The target is an SCP2 domain-containing protein from leotiomyceta.

Target sequence: MSVASDKFPASAVFDALNSILSDPETKKDAMKTGKGVYAFTLKNSAGETESWHIDLMEKGQVGKGLGNKPNVTLAMNDEDLAAMAMGQANAQKLFMSGKLKIKGDIMRATKLDGIMKKAQSKANL

Starting nanobody, numbered sequentially along the chain: QLQLVESGGGLVQAGGSMRLSCAASRNIRSYVVGWHRQAPGKQRELVAKIFAGVTGYADSVKGRFTISRDNTKNTVYLQMNSLKVEDTAVYYCAASFVFADFNYWGQGTQVTVSS

A model of the two together, with the target as the first chain:
Amino acid sequence: MSVASDKFPASAVFDALNSILSDPETKKDAMKTGKGVYAFTLKNSAGETESWHIDLMEKGQVGKGLGNKPNVTLAMNDEDLAAMAMGQANAQKLFMSGKLKIKGDIMRATKLDGIMKKAQSKANL
Amino acid sequence: QLQLVESGGGLVQAGGSMRLSCAASRNIRSYVVGWHRQAPGKQRELVAKIFAGVTGYADSVKGRFTISRDNTKNTVYLQMNSLKVEDTAVYYCAASFVFADFNYWGQGTQVTVSS
Repeated sequence: MSVASDKFPASAVFDALNSILSDPETKKDAMKTGKGVYAFTLKNSAGETESWHIDLMEKGQVGKGLGNKPNVTLAMNDEDLAAMAMGQANAQKLFMSGKLKIKGDIMRATKLDGIMKKAQSKANL
Repeated sequence: QLQLVESGGGLVQAGGSMRLSCAASRNIRSYVVGWHRQAPGKQRELVAKIFAGVTGYADSVKGRFTISRDNTKNTVYLQMNSLKVEDTAVYYCAASFVFADFNYWGQGTQVTVSS
């Protein structure tokens, strides 16, 4: 079932992440490396916010809401997430410019980038 | 399982316009969709891509081509204006999940621009 919201076009990333994590090897690697709950809060052009999470502690899947005791929360505009997915922006640049706000375990957030890079390289299997 | 079918190609004279369509077999909201082209004797190159209302273009087509998406029809369009003979190529619609390489490809549609 889709977790994306029409009000937040870039939230379709979370459906894509769920699809990537449905691969058993990818899920196993992501949970081993990431070990935690990563929450995301998006803000749309109307000023509304919604949250999603990646559970790499127990379920190895994406869900709506902040999740259970998130280790880190990442907040950004919906458009900035879409730009990241398109390769037109990166997390480091967004963080340094203040467009990406990180609350909690910043070091754990950097593990997410590594997990996504590994998943991308394995997409050719 | 995602299938992509291109349409709208053909012969057009230089300076003209043409609109390509890429129909997807299912909802493509979580996919990056792109148009690539391959001219005779050349490598396939990315022309344009779109995700969540954000677009990107190759320098060679910027200002002349516009990619758009109609979510209600699961269709992506490439509007090509001010066509040049150099735009002659087979145009391919391609898609991938975000953060992945393009791995779903259409069969291509020929665009021929005559002087």

Nothing here has been measured at the bench: the structures and all changes in binding are computed predictions.

The first variant carries F51V in CDR2 and F97L in CDR3, and predicted affinity decreases sharply from the starting template. In that template, F51 lies against target residues A12, V13, A82, A85 and M86, while F97 meets the target's A16 and S19. Smaller side chains probably cover these helical surfaces less well, but the variant has no reliable modelled placement in which to check this.

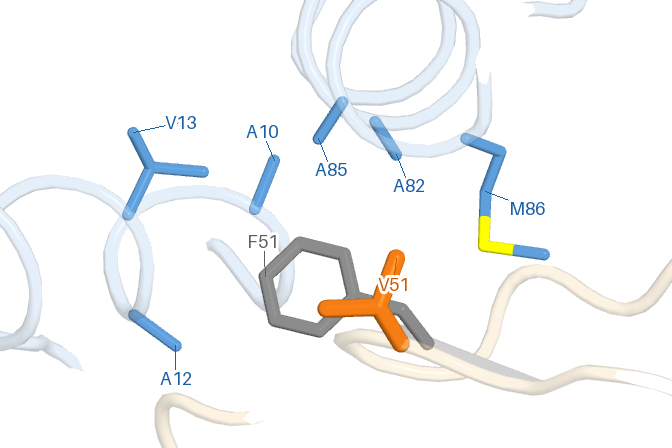
F51V near target A12, V13, A85 and M86, with the old side chain in gray, the new one in orange and target residues in blue. Each close-up shows one of several predicted models, with close polar atoms joined by dashes; a bond that most other predictions lack is treated as absent in the text.

With V54L and T55Y in CDR2, the nanobody is expected to be a weaker binder. The template's V54 rests on target A82 and M86, and its T55 backbone hydrogen-bonds to target Q88. How the variant sits is uncertain, so its contacts offer no explanation.

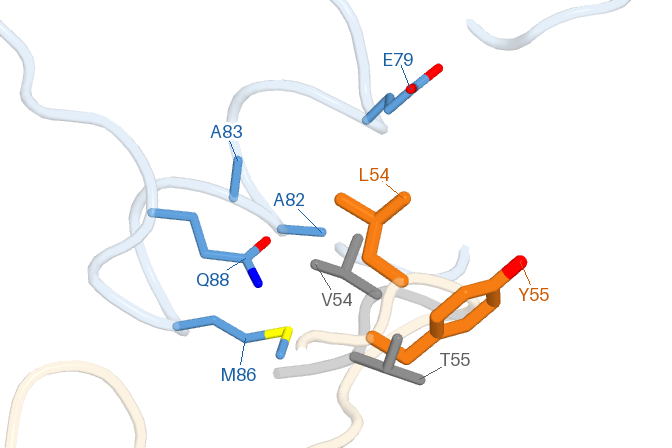
V54L and T55Y beside target A82, M86 and Q88.

Pairing V54L with G56Y is predicted to be advantageous. Leucine keeps valine's contacts and extends along the target helix to E79 and A83, while tyrosine leans on target Q88, which glycine only grazed. The binder's T55 loses its hydrogen bond, but V98 and F99 gain backbone bonds to target Q120 and A85, respectively. Since the previous variant also has L54, tyrosine appears better suited to position 56 than 55. Both mutations enter the template.

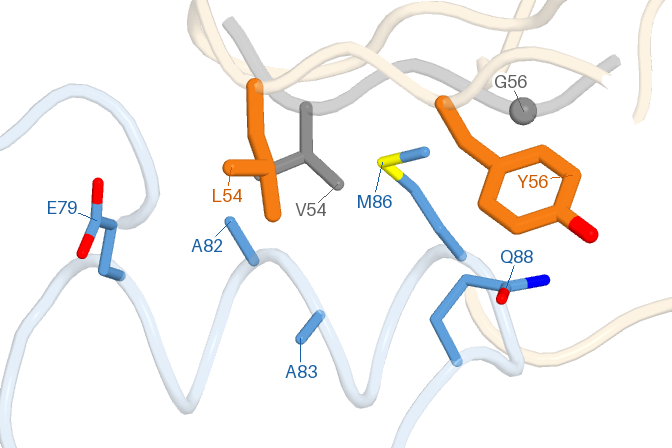
V54L and G56Y with target E79, A82, A83, M86 and Q88.

Next come S30A in CDR1 and G53R in CDR2, and the modelled interface improves. Alanine gives up serine's hydrogen bond to the backbone of target A12 but stays against target A16. Arginine forms a salt bridge with D6 in a target loop, where glycine had no steady contact. The nanobody shifts: its R29 loses a salt bridge to the same aspartate, and its K49 gains a hydrogen bond to target Q88. Either mutation could be responsible, and both are kept.

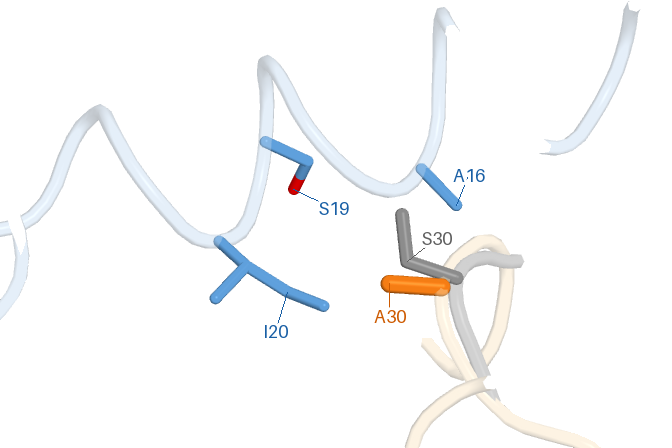
S30A near target A16, S19 and I20, with the old binder superimposed on the new pose.

Y56T together with D101E in CDR3 is expected to hurt. Threonine scarcely reaches target Q88, where the tyrosine ring rested, and E101 lacks the backbone hydrogen bond that D101 made to target Q120. The binder moves, and its K49 also lets go of Q88.

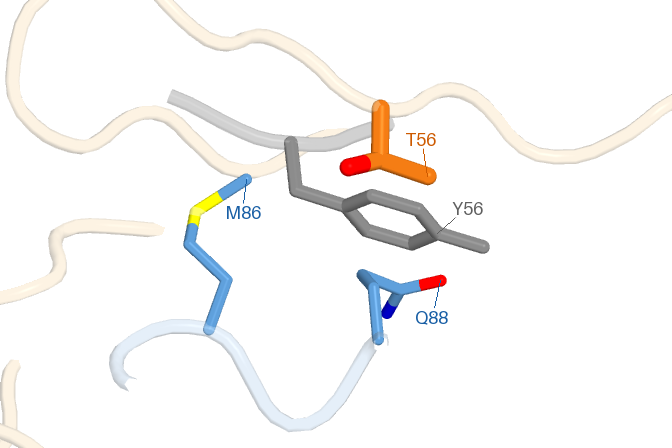
Y56T beside target M86 and Q88.

Predicted affinity decreases with the CDR3 mutations F97H and Y104S. In the current template, F97 spans target I20, A119, Q120 and A123, whereas the smaller, more polar histidine retains only Q120. Serine loses the contact that Y104 makes with target N124. Both mutations thus reduce coverage of the target's last helix, a likely reason for the decline.

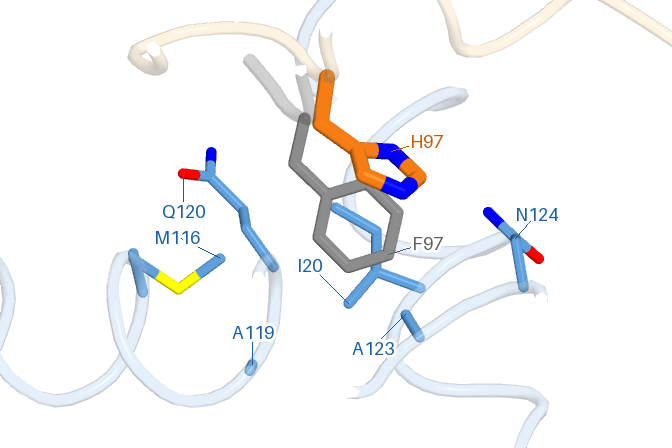
F97H among target I20, A119, Q120 and A123.

The CDR2 pair F51W and R53H is predicted to be severely damaging. The template's F51 contacts target A12, V13, A16 and M86, and its R53 pairs with target D6. Tryptophan may be too bulky, and the shorter, mostly neutral histidine is a poor salt-bridge partner. Both ideas are tentative, because the variant cannot be placed with confidence.

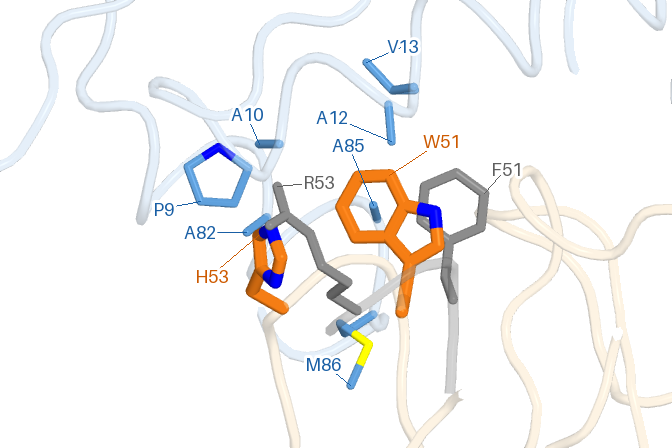
F51W and R53H near target P9, A12, V13 and M86.

Combining V32T in CDR1 with F97L makes the modelled interface deteriorate greatly. Threonine puts a hydroxyl where valine met the hydrophobic target M86, and that contact nearly vanishes. Leucine touches target A16 and I20 but gives up A119, Q120 and A123. The nanobody shifts and loses its R53 salt bridge. Both variants containing F97L fare very poorly, suggesting that the ring matters, although neither isolates it.

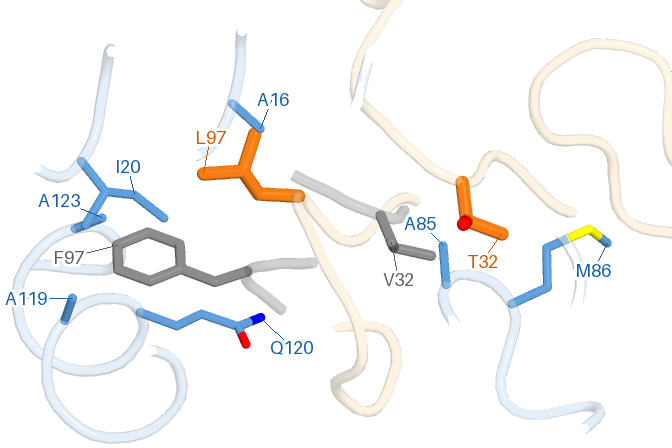
F97L and V32T with target A16, I20, M86, A119, Q120 and A123.

The variant with F99W and Y104F in CDR3 is expected to be a much weaker binder. F99 sits among the target's hydrophobic V13, L81, M84, A85 and M116. Tryptophan adds a hydrogen bond to the M84 backbone, but trades L81 and M116 for L17 and K117. F104, lacking the hydroxyl, leaves target N124, and binder K49 parts from target Q88 as the pose changes. The larger ring at 99 may displace the nanobody at a cost that one new bond cannot repay.

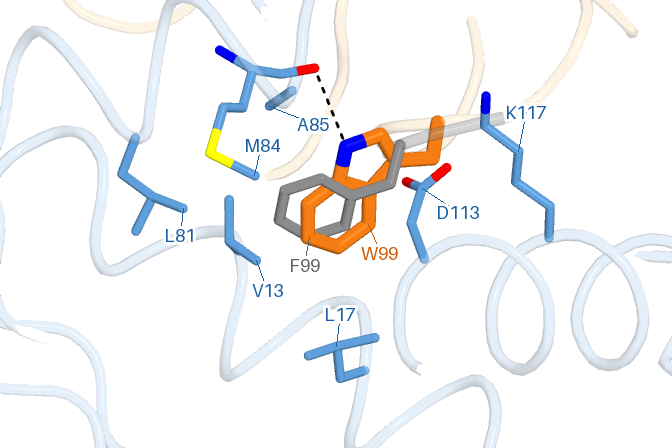
F99W among target V13, L17, L81, M84, A85 and K117.

A30I in CDR1 and V98S in CDR3 decrease predicted affinity. I30 adds target D15 to the existing A16 contact. S98 gains a backbone hydrogen bond to target Q120 but keeps only A85 of valine's two target partners, A16 and A85. A polar side chain may suit that nonpolar surface poorly, and the binder also loses the R53 salt bridge and the K49 hydrogen bond to target Q88.

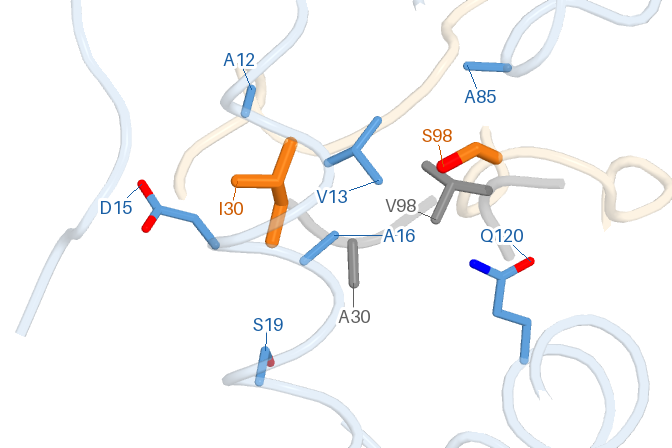
V98S and A30I near target D15, A16, A85 and Q120.

When A30G is combined with S96A in CDR3, the modelled interface deteriorates. Without alanine's methyl group, position 30 only brushes target A16, and A96 loses serine's marginal contact with target Q120. Binder Y104 gains hydrogen bonds to the target backbone, but the binder's F51 and F97 both lose hydrophobic contacts, which may matter more.

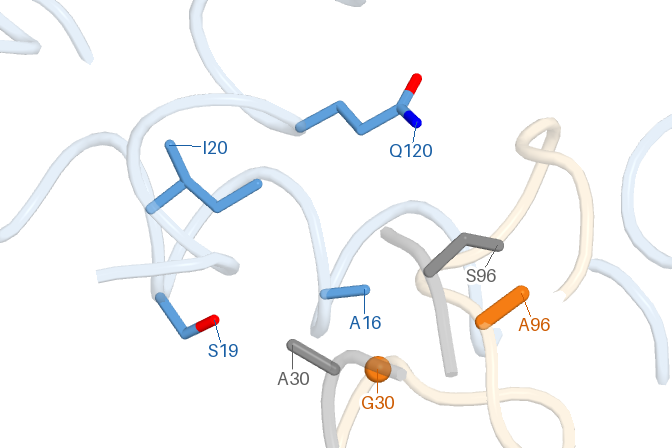
A30G and S96A with target A16, S19, I20 and Q120.

Y56D with D101E is predicted to be damaging. Like threonine earlier, aspartate hardly touches target Q88, and E101 again lacks the backbone bond to target Q120. The nanobody shifts, separating its K49 from Q88. A ring at 56 may steady this region, but both replacements come with D101E, which could equally be the cause.

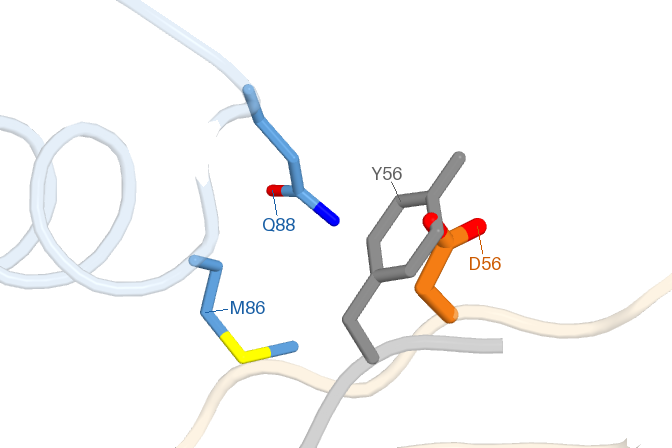
Y56D beside target M86 and Q88.

With V98I and A100Q in CDR3, predicted affinity increases. Isoleucine keeps target A85 and exchanges A16 for the larger hydrophobic residues V13 and L17. Glutamine lies along target M116, K117 and Q120, where alanine only skimmed Q120. This added packing plausibly outweighs the loss of the binder's D101 hydrogen bond and of the contact between its F51 and target M86. The template takes both mutations.

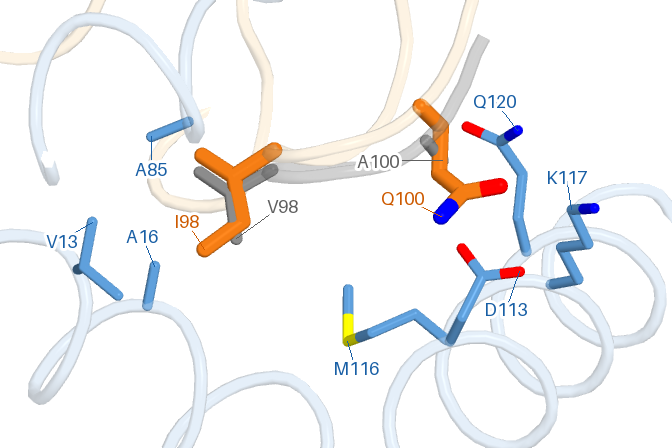
V98I and A100Q among target V13, A85, M116, K117 and Q120.

R26V in CDR1 plus Q100Y is expected to hurt badly. R26 has only a glancing contact with target A123, and valine has no steady one. Tyrosine keeps glutamine's partners and adds hydrogen bonds to the backbone of target M116 and K117. Binder Y56 comes away from target Q88, but the contacts do not account for so large a decline.

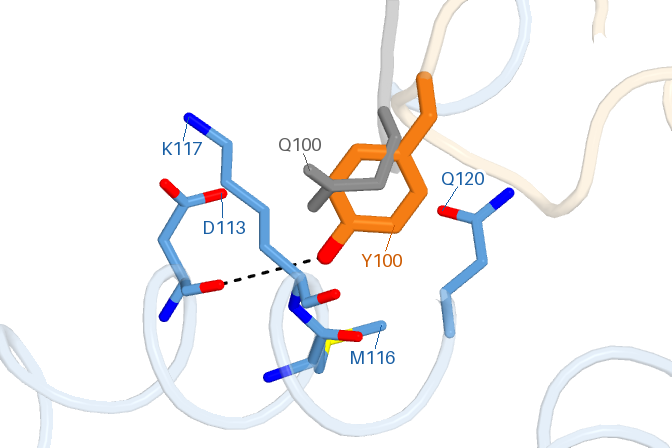
Q100Y beside target D113, M116, K117 and Q120.

A30S and Q100A restore two starting residues, and the result is expected to be a weaker binder. Serine keeps target A16 but loses I20, which A30 reaches in this template. Alanine at 100 keeps target Q120 but loses M116 and K117. The lost packing suggests that at least one of A30 and Q100 contributes.

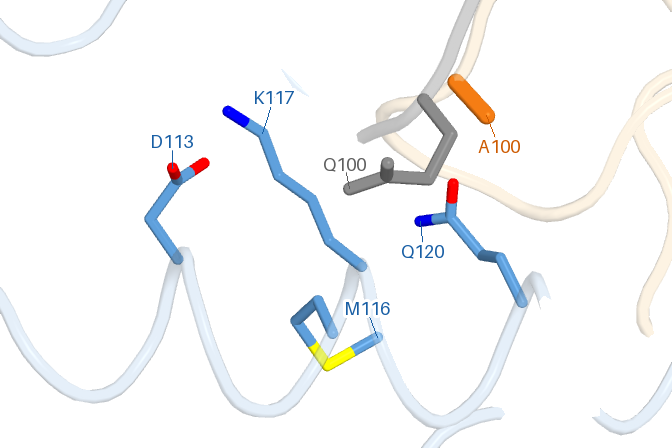
Q100A near target D113, M116, K117 and Q120.

V32A and F97Y bring a steep decrease in predicted affinity. Alanine no longer reaches target M86. Tyrosine holds target I20 and Q120 but loses M116, A119 and A123, along with the backbone hydrogen bond to Q120. The binder's neighbouring I98 and F99 also shed contacts. The added hydroxyl may fit this largely nonpolar site poorly, though its effect cannot be separated from that of V32A.

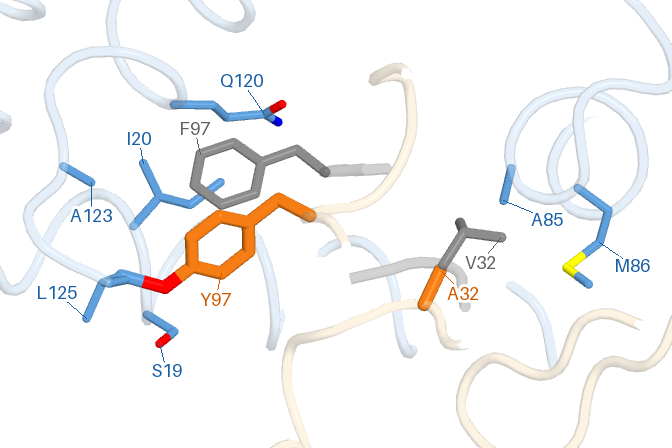
F97Y and V32A with target I20, M86, Q120 and A123.

Joining Y31F in CDR1 to Q100Y is predicted to be highly damaging. F31 loses only a faint contact with target A123, while Y100 retains glutamine's packing and bonds to the backbone of target K117. Again the contacts leave the outcome unexplained. Two large declines sharing Q100Y cast suspicion on that tyrosine, despite its extra hydrogen bonding.

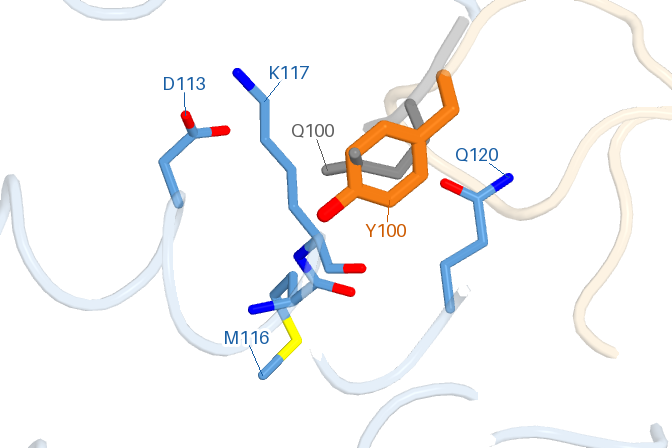
Q100Y with target D113, M116, K117 and Q120.

The best design is the template carrying S30A, G53R, V54L, G56Y, V98I and A100Q. Its interface is modelled with confidence, and it is expected to be a much stronger binder than the starting nanobody.

Final sequence: QLQLVESGGGLVQAGGSMRLSCAASRNIRAYVVGWHRQAPGKQRELVAKIFARLTYYADSVKGRFTISRDNTKNTVYLQMNSLKVEDTAVYYCAASFIFQDFNYWGQGTQVTVSS

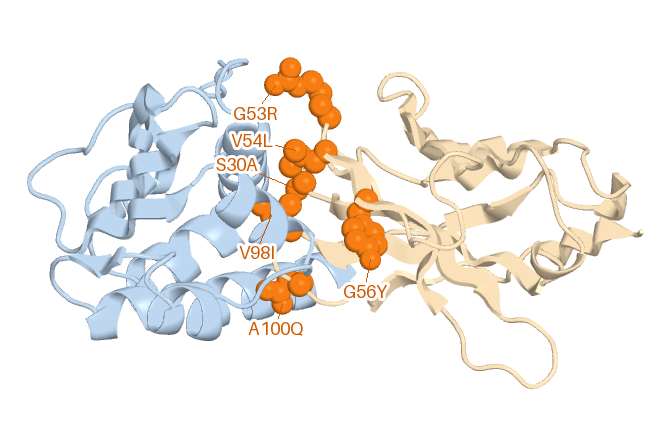
The whole final complex, with the target in pale blue, the binder in pale orange and side chains that differ from the start as orange spheres.

Against this target, the predictions favor a hydrophobic CDR3 fitted closely to the helices: F97 against target I20 and the last helix, I98 against target V13, L17 and A85, and F99 against target V13, L81, M84 and A85. They also favor binder F51 over target A12, V13 and A16, a small nonpolar A30, and aliphatic V32 and L54 on target M86. Because the mutations come in pairs, these single-position preferences are inferences.

Around that core, the predictions favor long or aromatic polar side chains: R53 toward target D6 (bonded to its backbone in the final model), K49 and Y56 at target Q88, Q100 along target M116, K117 and Q120, and Y104 at target N124. They argue against replacing the three interface phenylalanines, even with other aromatics, against small or polar substitutes at binder positions 32 and 98, and against short side chains at 56, glutamate at 101 or tyrosine at 100. An extra modelled hydrogen bond is not enough reason to keep a mutation, especially if hydrophobic packing is lost with it.